Side-chain swaps in a minibinder against ribosomal protein bL9

The target is large ribosomal subunit protein bL9 from Bacillota.

Target sequence: MKVILLEDVKGMGKKGDLVNAKTGYARNFLFPKNLAIEGTKDNLTQWEMDKANREKEEAVARKEAEELKRRLESLKLKVTGKTGGTSRLFGAVTSMDVESALKKQENIEIPKKKIEIKEAIKELGTYHVNIRVYPEIVADLTIEVVEA

Starting binder sequence: SILARIFAARASLERAYERMFMPPRARRIALRQAEVLLASAEQLHRARPGSRNLRRIVRKLRRLRREFRRGAGDIDRNFREAFRVADRLAREAR

Backbone model:
Amino acid sequence: MKVILLEDVKGMGKKGDLVNAKTGYARNFLFPKNLAIEGTKDNLTQWEMDKANREKEEAVARKEAEELKRRLESLKLKVTGKTGGTSRLFGAVTSMDVESALKKQENIEIPKKKIEIKEAIKELGTYHVNIRVYPEIVADLTIEVVEA
Amino acid sequence: SILARIFAARASLERAYERMFMPPRARRIALRQAEVLLASAEQLHRARPGSRNLRRIVRKLRRLRREFRRGAGDIDRNFREAFRVADRLAREAR
Repeated sequence: MKVILLEDVKGMGKKGDLVNAKTGYARNFLFPKNLAIEGTKDNLTQWEMDKANREKEEAVARKEAEELKRRLESLKLKVTGKTGGTSRLFGAVTSMDVESALKKQENIEIPKKKIEIKEAIKELGTYHVNIRVYPEIVADLTIEVVEA
Repeated sequence: SILARIFAARASLERAYERMFMPPRARRIALRQAEVLLASAEQLHRARPGSRNLRRIVRKLRRLRREFRRGAGDIDRNFREAFRVADRLAREAR
């Protein structure tokens, strides 16, 4: 029987392929494990429409991510920290601090898990942090750590 | 088919989750797919009104739709719950 693969299946094909499978293998393995659906005309039509919609959405999302990257890279984001009268912070700057500053100052919503601080920031000064705005698109954000 | 719609919606949710870097777009996509899943669940429930599983699925999808619409709640948790509900709905559609 013909099936549309929902995931890569070794020895059979890649996600989205229309392939032939033995009926027993499809019914007892592929379908129960959500690895395929039956390759009917209606299902294939729906799959092709969904594929076209996905490609369109991905193109728009990538363009939006590139624009966000440019916007983030144009910023000098102020992040405040507490000191005891020296340049040394009581606590290192966290990704949560950066997330909060982006939302408050620029109204930019970036989840903290997408903000990478490579080395602990424990003093006042200017630093660079990475923001993963899209798969394979990383923005280099300049932050200025200043006294509160 | 209804099963094909469920799997298409689940795939779209998975892609939106990968792109949560821009939460407003991710939430808009998730709302659209929650509506597809809810319509599918309601269709199945009309055919099997005594099913407790389908009733729970419909209730969870209505809540997820509300939360995605409002931009409320933990977006990461809501996406993961949407995956689980879609998988349960696919099982019911078989």

All structures and outcomes here are computed predictions, and none has been checked by experiment.

The first variant makes the swap A8L in the starting binder, our initial reference. Alanine 8 sits in helix 1, against target D50. Predicted binding is much stronger, and A8L enters the reference. Leucine keeps D50 and also reaches target Q46, which gains backbone hydrogen bonds with binder S1 and R5, although binder F7 leaves target N34 and I37. The larger nonpolar side chain probably fills space along the target helix.

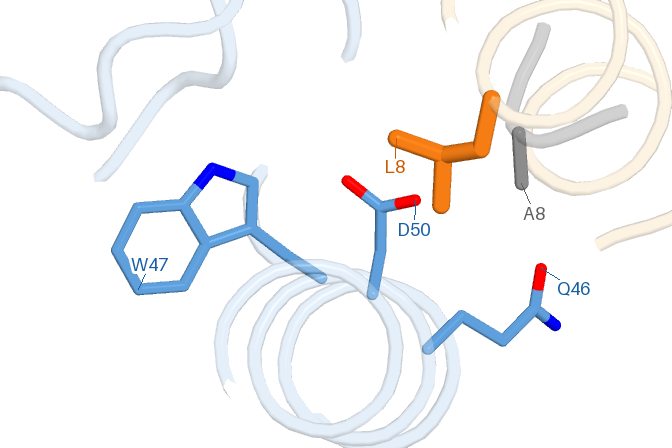
A8L, with the old side chain in gray, the new one in orange and target Q46, W47 and D50 in blue. The close-ups each come from a single predicted structure, whose polar contacts are dashed; some don't hold up in repeat predictions, and the text doesn't count them.

F21M changes a loop phenylalanine that lies against target K114, R132, V133, Y134 and P135. The variant ranks about level, so the reference stays. Methionine touches target A61 instead, and binder D76 forms a salt bridge with target K113. Such new contacts may offset those the ring made.

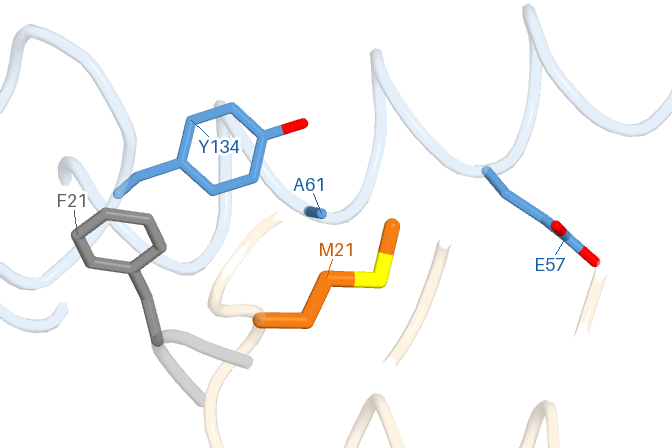
F21M, with the old binder laid onto the new pose, near target E57, A61 and Y134.

S1Y replaces the binder's N-terminal serine, which has backbone hydrogen bonds with target D42, N43 and Q46 and a side-chain bond to N43. This variant ranks far lower and is dropped. It cannot be placed reliably on the target, so I can only infer that a bulky ring fits poorly where the small hydroxyl sat.

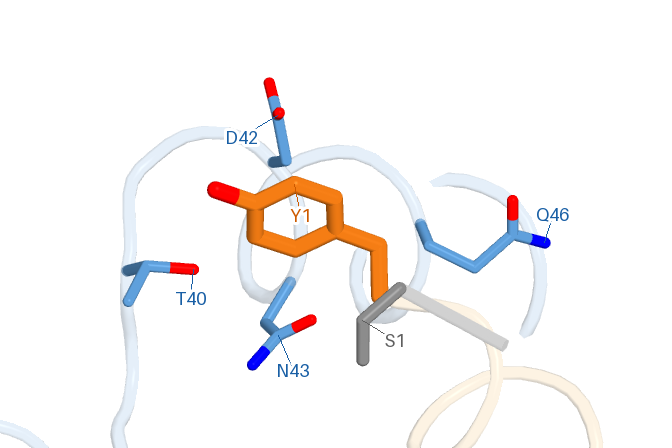
S1Y beside target T40, D42, N43 and Q46.

R15K, F21R and I29Y come together. In helix 1, binder R15 pairs with target D50 and lies against the like-charged R54. Binder F21 covers the target patch around Y134, and I29 in helix 2 grazes target E57. The combination underperforms badly in silico and is set aside. No dependable pose emerges. Arginine at 21 might be repelled by target K114 and R132, but the blame cannot be assigned to one swap.

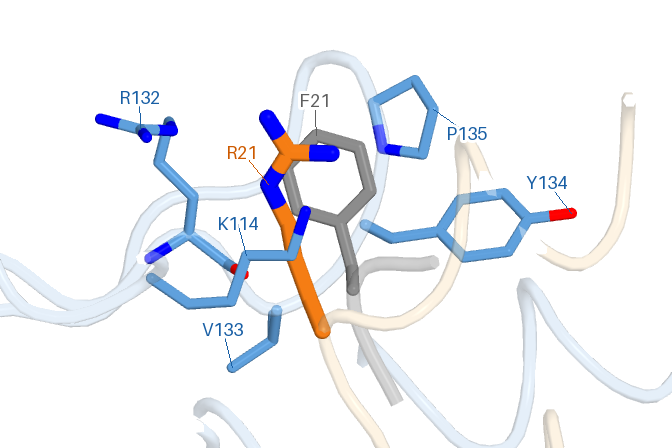
F21R with target K114, R132, V133, Y134 and P135.

L3M alters a helix 1 leucine resting on target I37. The modelled interaction gets stronger, and M3 joins L8 in the reference. Methionine has no consistent target contact, and the salt bridge from binder E14 to target K15 disappears, so the contacts do not explain this gain.

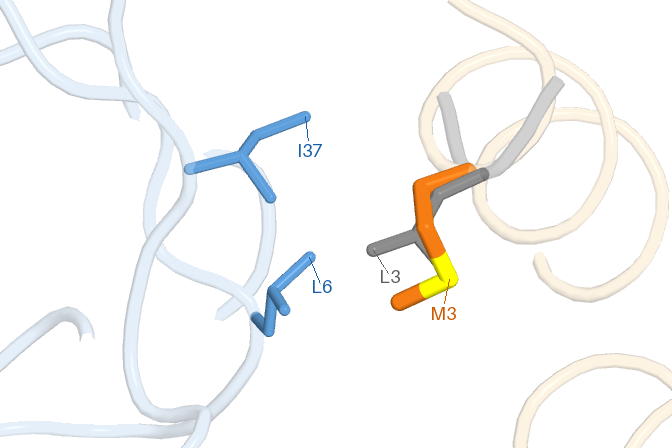
L3M near target L6 and I37.

L8R puts a charge in place of the leucine lying against target Q46 and D50. Predicted binding is much weaker, so leucine stays. Arginine touches the same residues and even forms a salt bridge with D50, but binder S1 loses hydrogen bonds to target D42, N43 and Q46. Accommodating the long, charged chain seems to unsettle the binder's N-terminus.

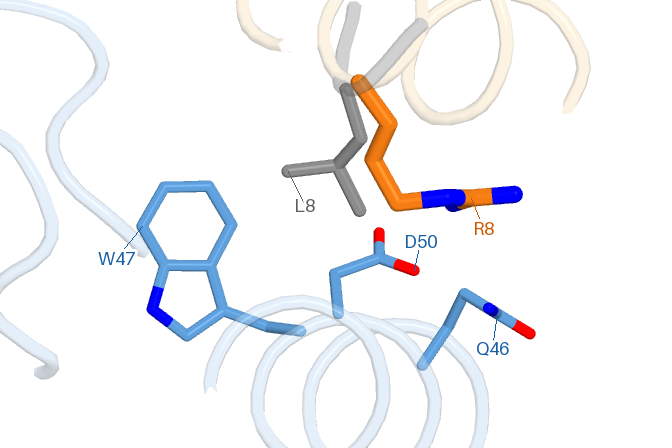
L8R beside target Q46, W47 and D50.

R19M exchanges a loop arginine that forms a salt bridge with target E58. The result ranks far below the reference and is discarded. Methionine settles against target E57 and A61, while binder F21 loses target K114, R132 and P135. A positive charge facing this acidic stretch may help position the loop.

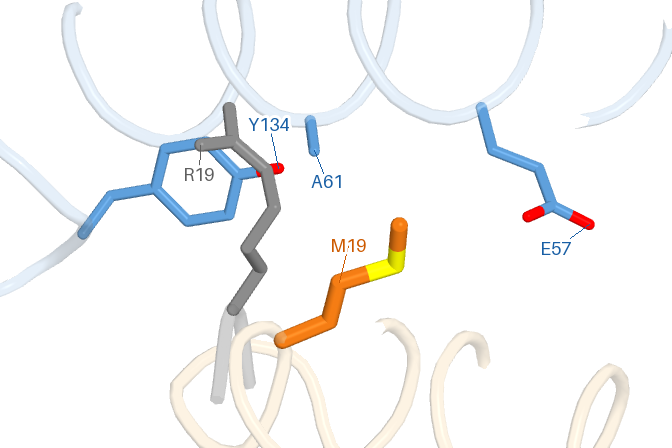
R19M, with the old binder overlaid on the new pose, near target E57, A61 and Y134.

The next variant combines M22L, P23N and R25I, where the binder's loop runs into helix 2. M22 touches target A61, A65, L68 and Y134, and P23 touches target E109 and P111. Binder R25 lies over target V60 and A61, hydrogen bonds to the E57 backbone and pairs with E64. The modelled interaction gets weaker, and none of the swaps is kept. Leucine still finds nonpolar partners in target A65, L68 and V133, but asparagine only brushes E64, and isoleucine meets E57 and V60 without polar bonds. Losing those bonds or the proline's rigidity could each contribute.

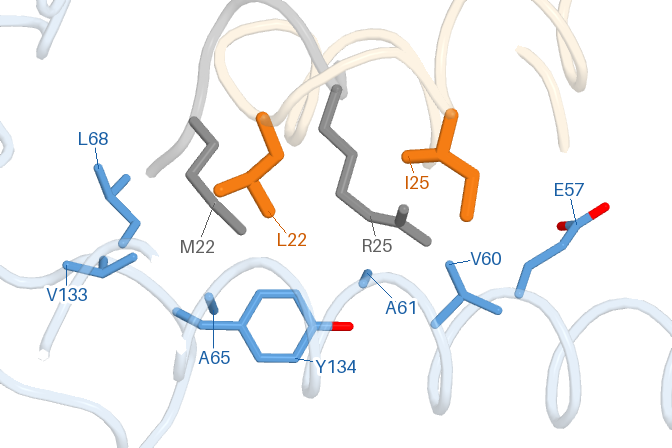
M22L and R25I among target E57, V60, A61, A65, L68, V133 and Y134.

M20L changes a loop methionine that only skims target P111 and K114. Predicted binding is essentially unchanged, and the reference keeps methionine. Leucine now contacts target K114 and R132, while binder F21 gives them up and moves toward target E58 and A61. The neighbors appear to trade contacts with no net benefit.

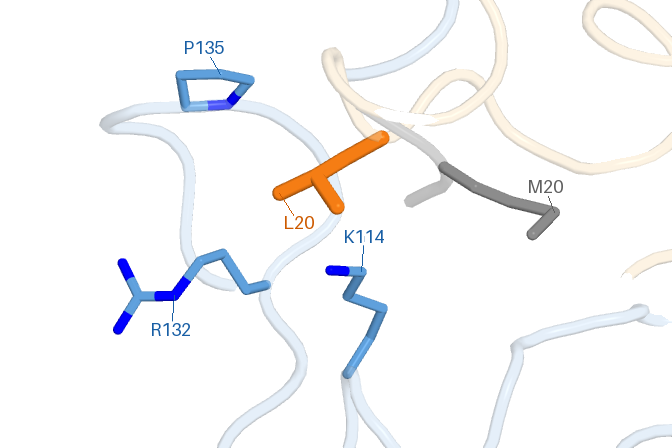
M20L with target K114, R132 and P135.

R25I now comes alone, replacing the arginine that bonds to target E64 and the E57 backbone. It underperforms in silico, so R25 remains. Isoleucine touches target A61 and E64 but can form neither bond, which suggests that this acidic surface rewards charge and hydrogen bonding beyond simple packing.

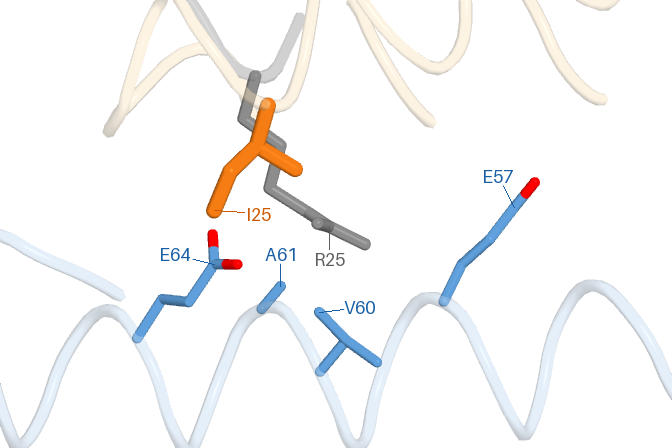
R25I beside target E57, V60, A61 and E64.

F7Y adds a hydroxyl to the helix 1 ring that sits against target L6, K15 and G16. The variant ranks lower and is not carried forward. Of those partners, tyrosine retains only L6. The hydroxyl may be hard to accommodate there, turning the ring away from the others.

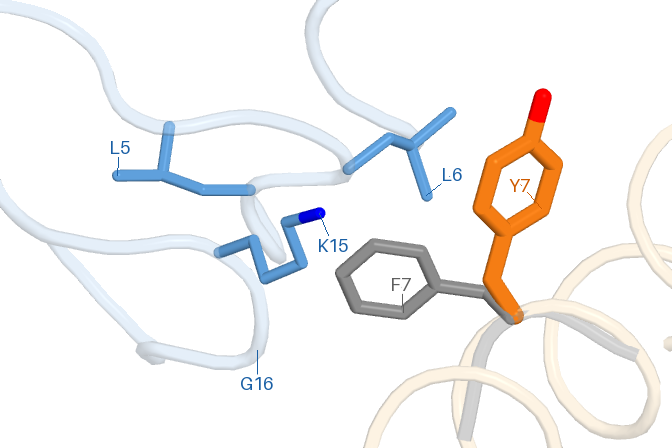
F7Y near target L5, L6, K15 and G16.

F7R, F21P and P23S together replace the ring on target L6, the ring on the target's Y134 patch and the proline on target E109 and P111. The modelled interaction gets far weaker, leaving the reference as it is. The binder shifts: arginine reaches target F31, N34 and I37, the new proline touches target L68, and serine hardly reaches target E64. Disturbing separate contact areas at once probably undoes the original fit, though each swap's share is unknown.

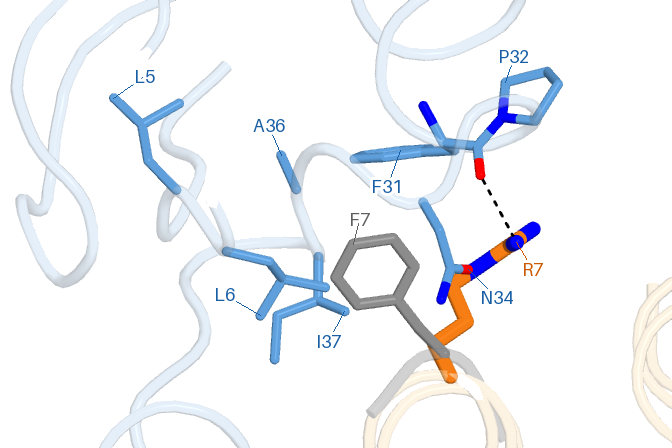
F7R with target L5, L6, F31, P32, N34, A36 and I37.

S1K returns to the serine that hydrogen bonds with target D42, N43 and Q46. Predicted binding is weaker, and serine is retained. Lysine makes only glancing contact with target D42 and N43, despite the aspartate's opposite charge. As with tyrosine, a larger residue seems unable to reproduce serine's close hydrogen bonding.

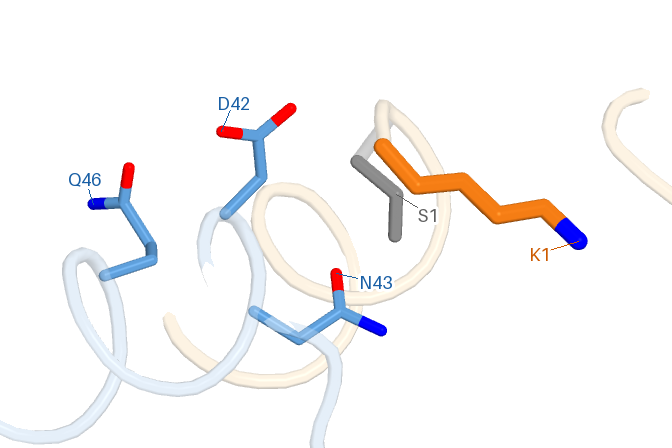
S1K beside target D42, N43 and Q46.

Another variant carries A4L and A11Q in helix 1, plus M20L in the loop. Binder A4 scarcely reaches target I37, N43 and Q46, binder A11 has no regular partner, and M20 skims target P111 and K114. The set outperforms the reference in silico and replaces it. L4 nestles against target I4, I37, N43 and Q46, Q11 meets target K15, and L20 stays peripheral. Binder M3 also gains target I37, and R19 gains a backbone hydrogen bond with target K114. Filling space at position 4 is a plausible reason, but neither helix swap is tried alone, so the credit belongs to the set.

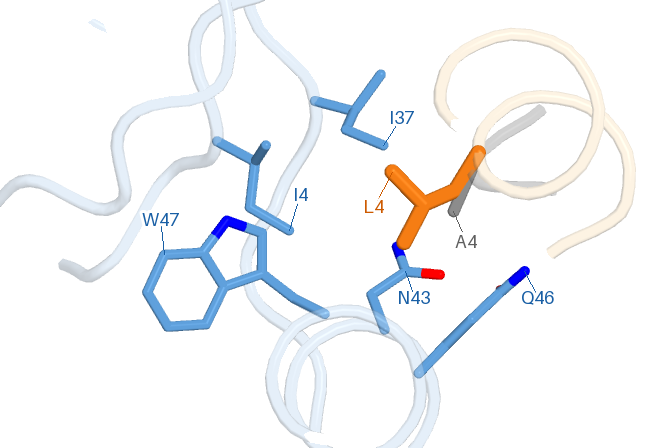
A4L among target I4, I37, N43, Q46 and W47.

F21Y adds a hydroxyl to the loop ring on target K114, R132, V133, Y134 and P135. The ranking hardly moves, and the reference keeps phenylalanine. Tyrosine makes the same contacts, so this site apparently has room for a hydroxyl, unlike the site around binder F7.

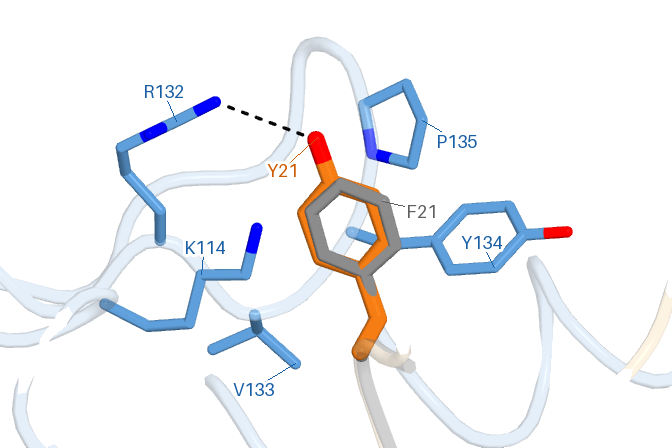
F21Y against target K114, R132, V133, Y134 and P135.

F21D trades that same ring on the Y134 patch for a short acid. The variant ranks lower and is left behind. Aspartate forms a salt bridge with target K114 and touches Y134, but loses the rest of the patch, and binder R19 loses its backbone bond with K114. Since methionine and tyrosine are tolerated, the position probably prefers a sizeable, largely nonpolar side chain.

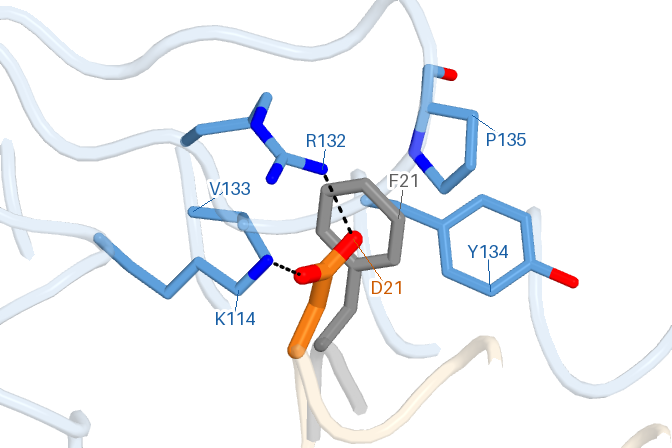
F21D with target K114, R132, V133, Y134 and P135.

The best design overall carries L3M, A4L, A8L, A11Q and M20L. It ranks far higher than the start, and its interface is predicted with confidence.

Final binder sequence: SIMLRIFLARQSLERAYERLFMPPRARRIALRQAEVLLASAEQLHRARPGSRNLRRIVRKLRRLRREFRRGAGDIDRNFREAFRVADRLAREAR

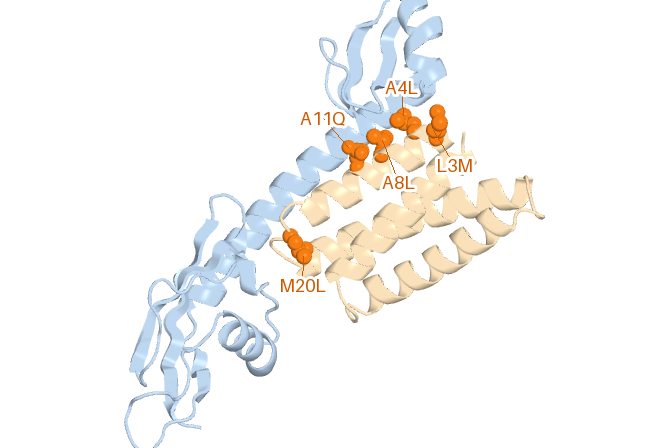
The whole final complex, with the target in pale blue, the binder in pale orange and side chains that differ from the start as orange spheres.

At the binder's N-terminal end, the predictions favor a small hydrogen-bonding serine at 1 beside target N43, followed by a nonpolar helix face: phenylalanine at 7 on target L6 and leucine at 8 along target Q46 and D50. They also favor methionine at 3, for unclear reasons, and leucine at 4 with glutamine at 11 as part of a combined change.

Around the loop, they favor a large uncharged residue at 21, where either aromatic ring tried covers the target's Y134 patch, and arginines at 19 and 25 near the target's acidic helix. Binder R25 pairs with target E64, although R19's earlier bridge to target E58 is not seen in the final model. Binder M22 and P23 supply packing, but neither is varied alone.

The predictions disfavor large residues at 1, tyrosine at 7, nonpolar replacements for arginines 19 and 25, and giving up nonpolar packing at 8 or 21 for a charge, even when that charge makes a new salt bridge.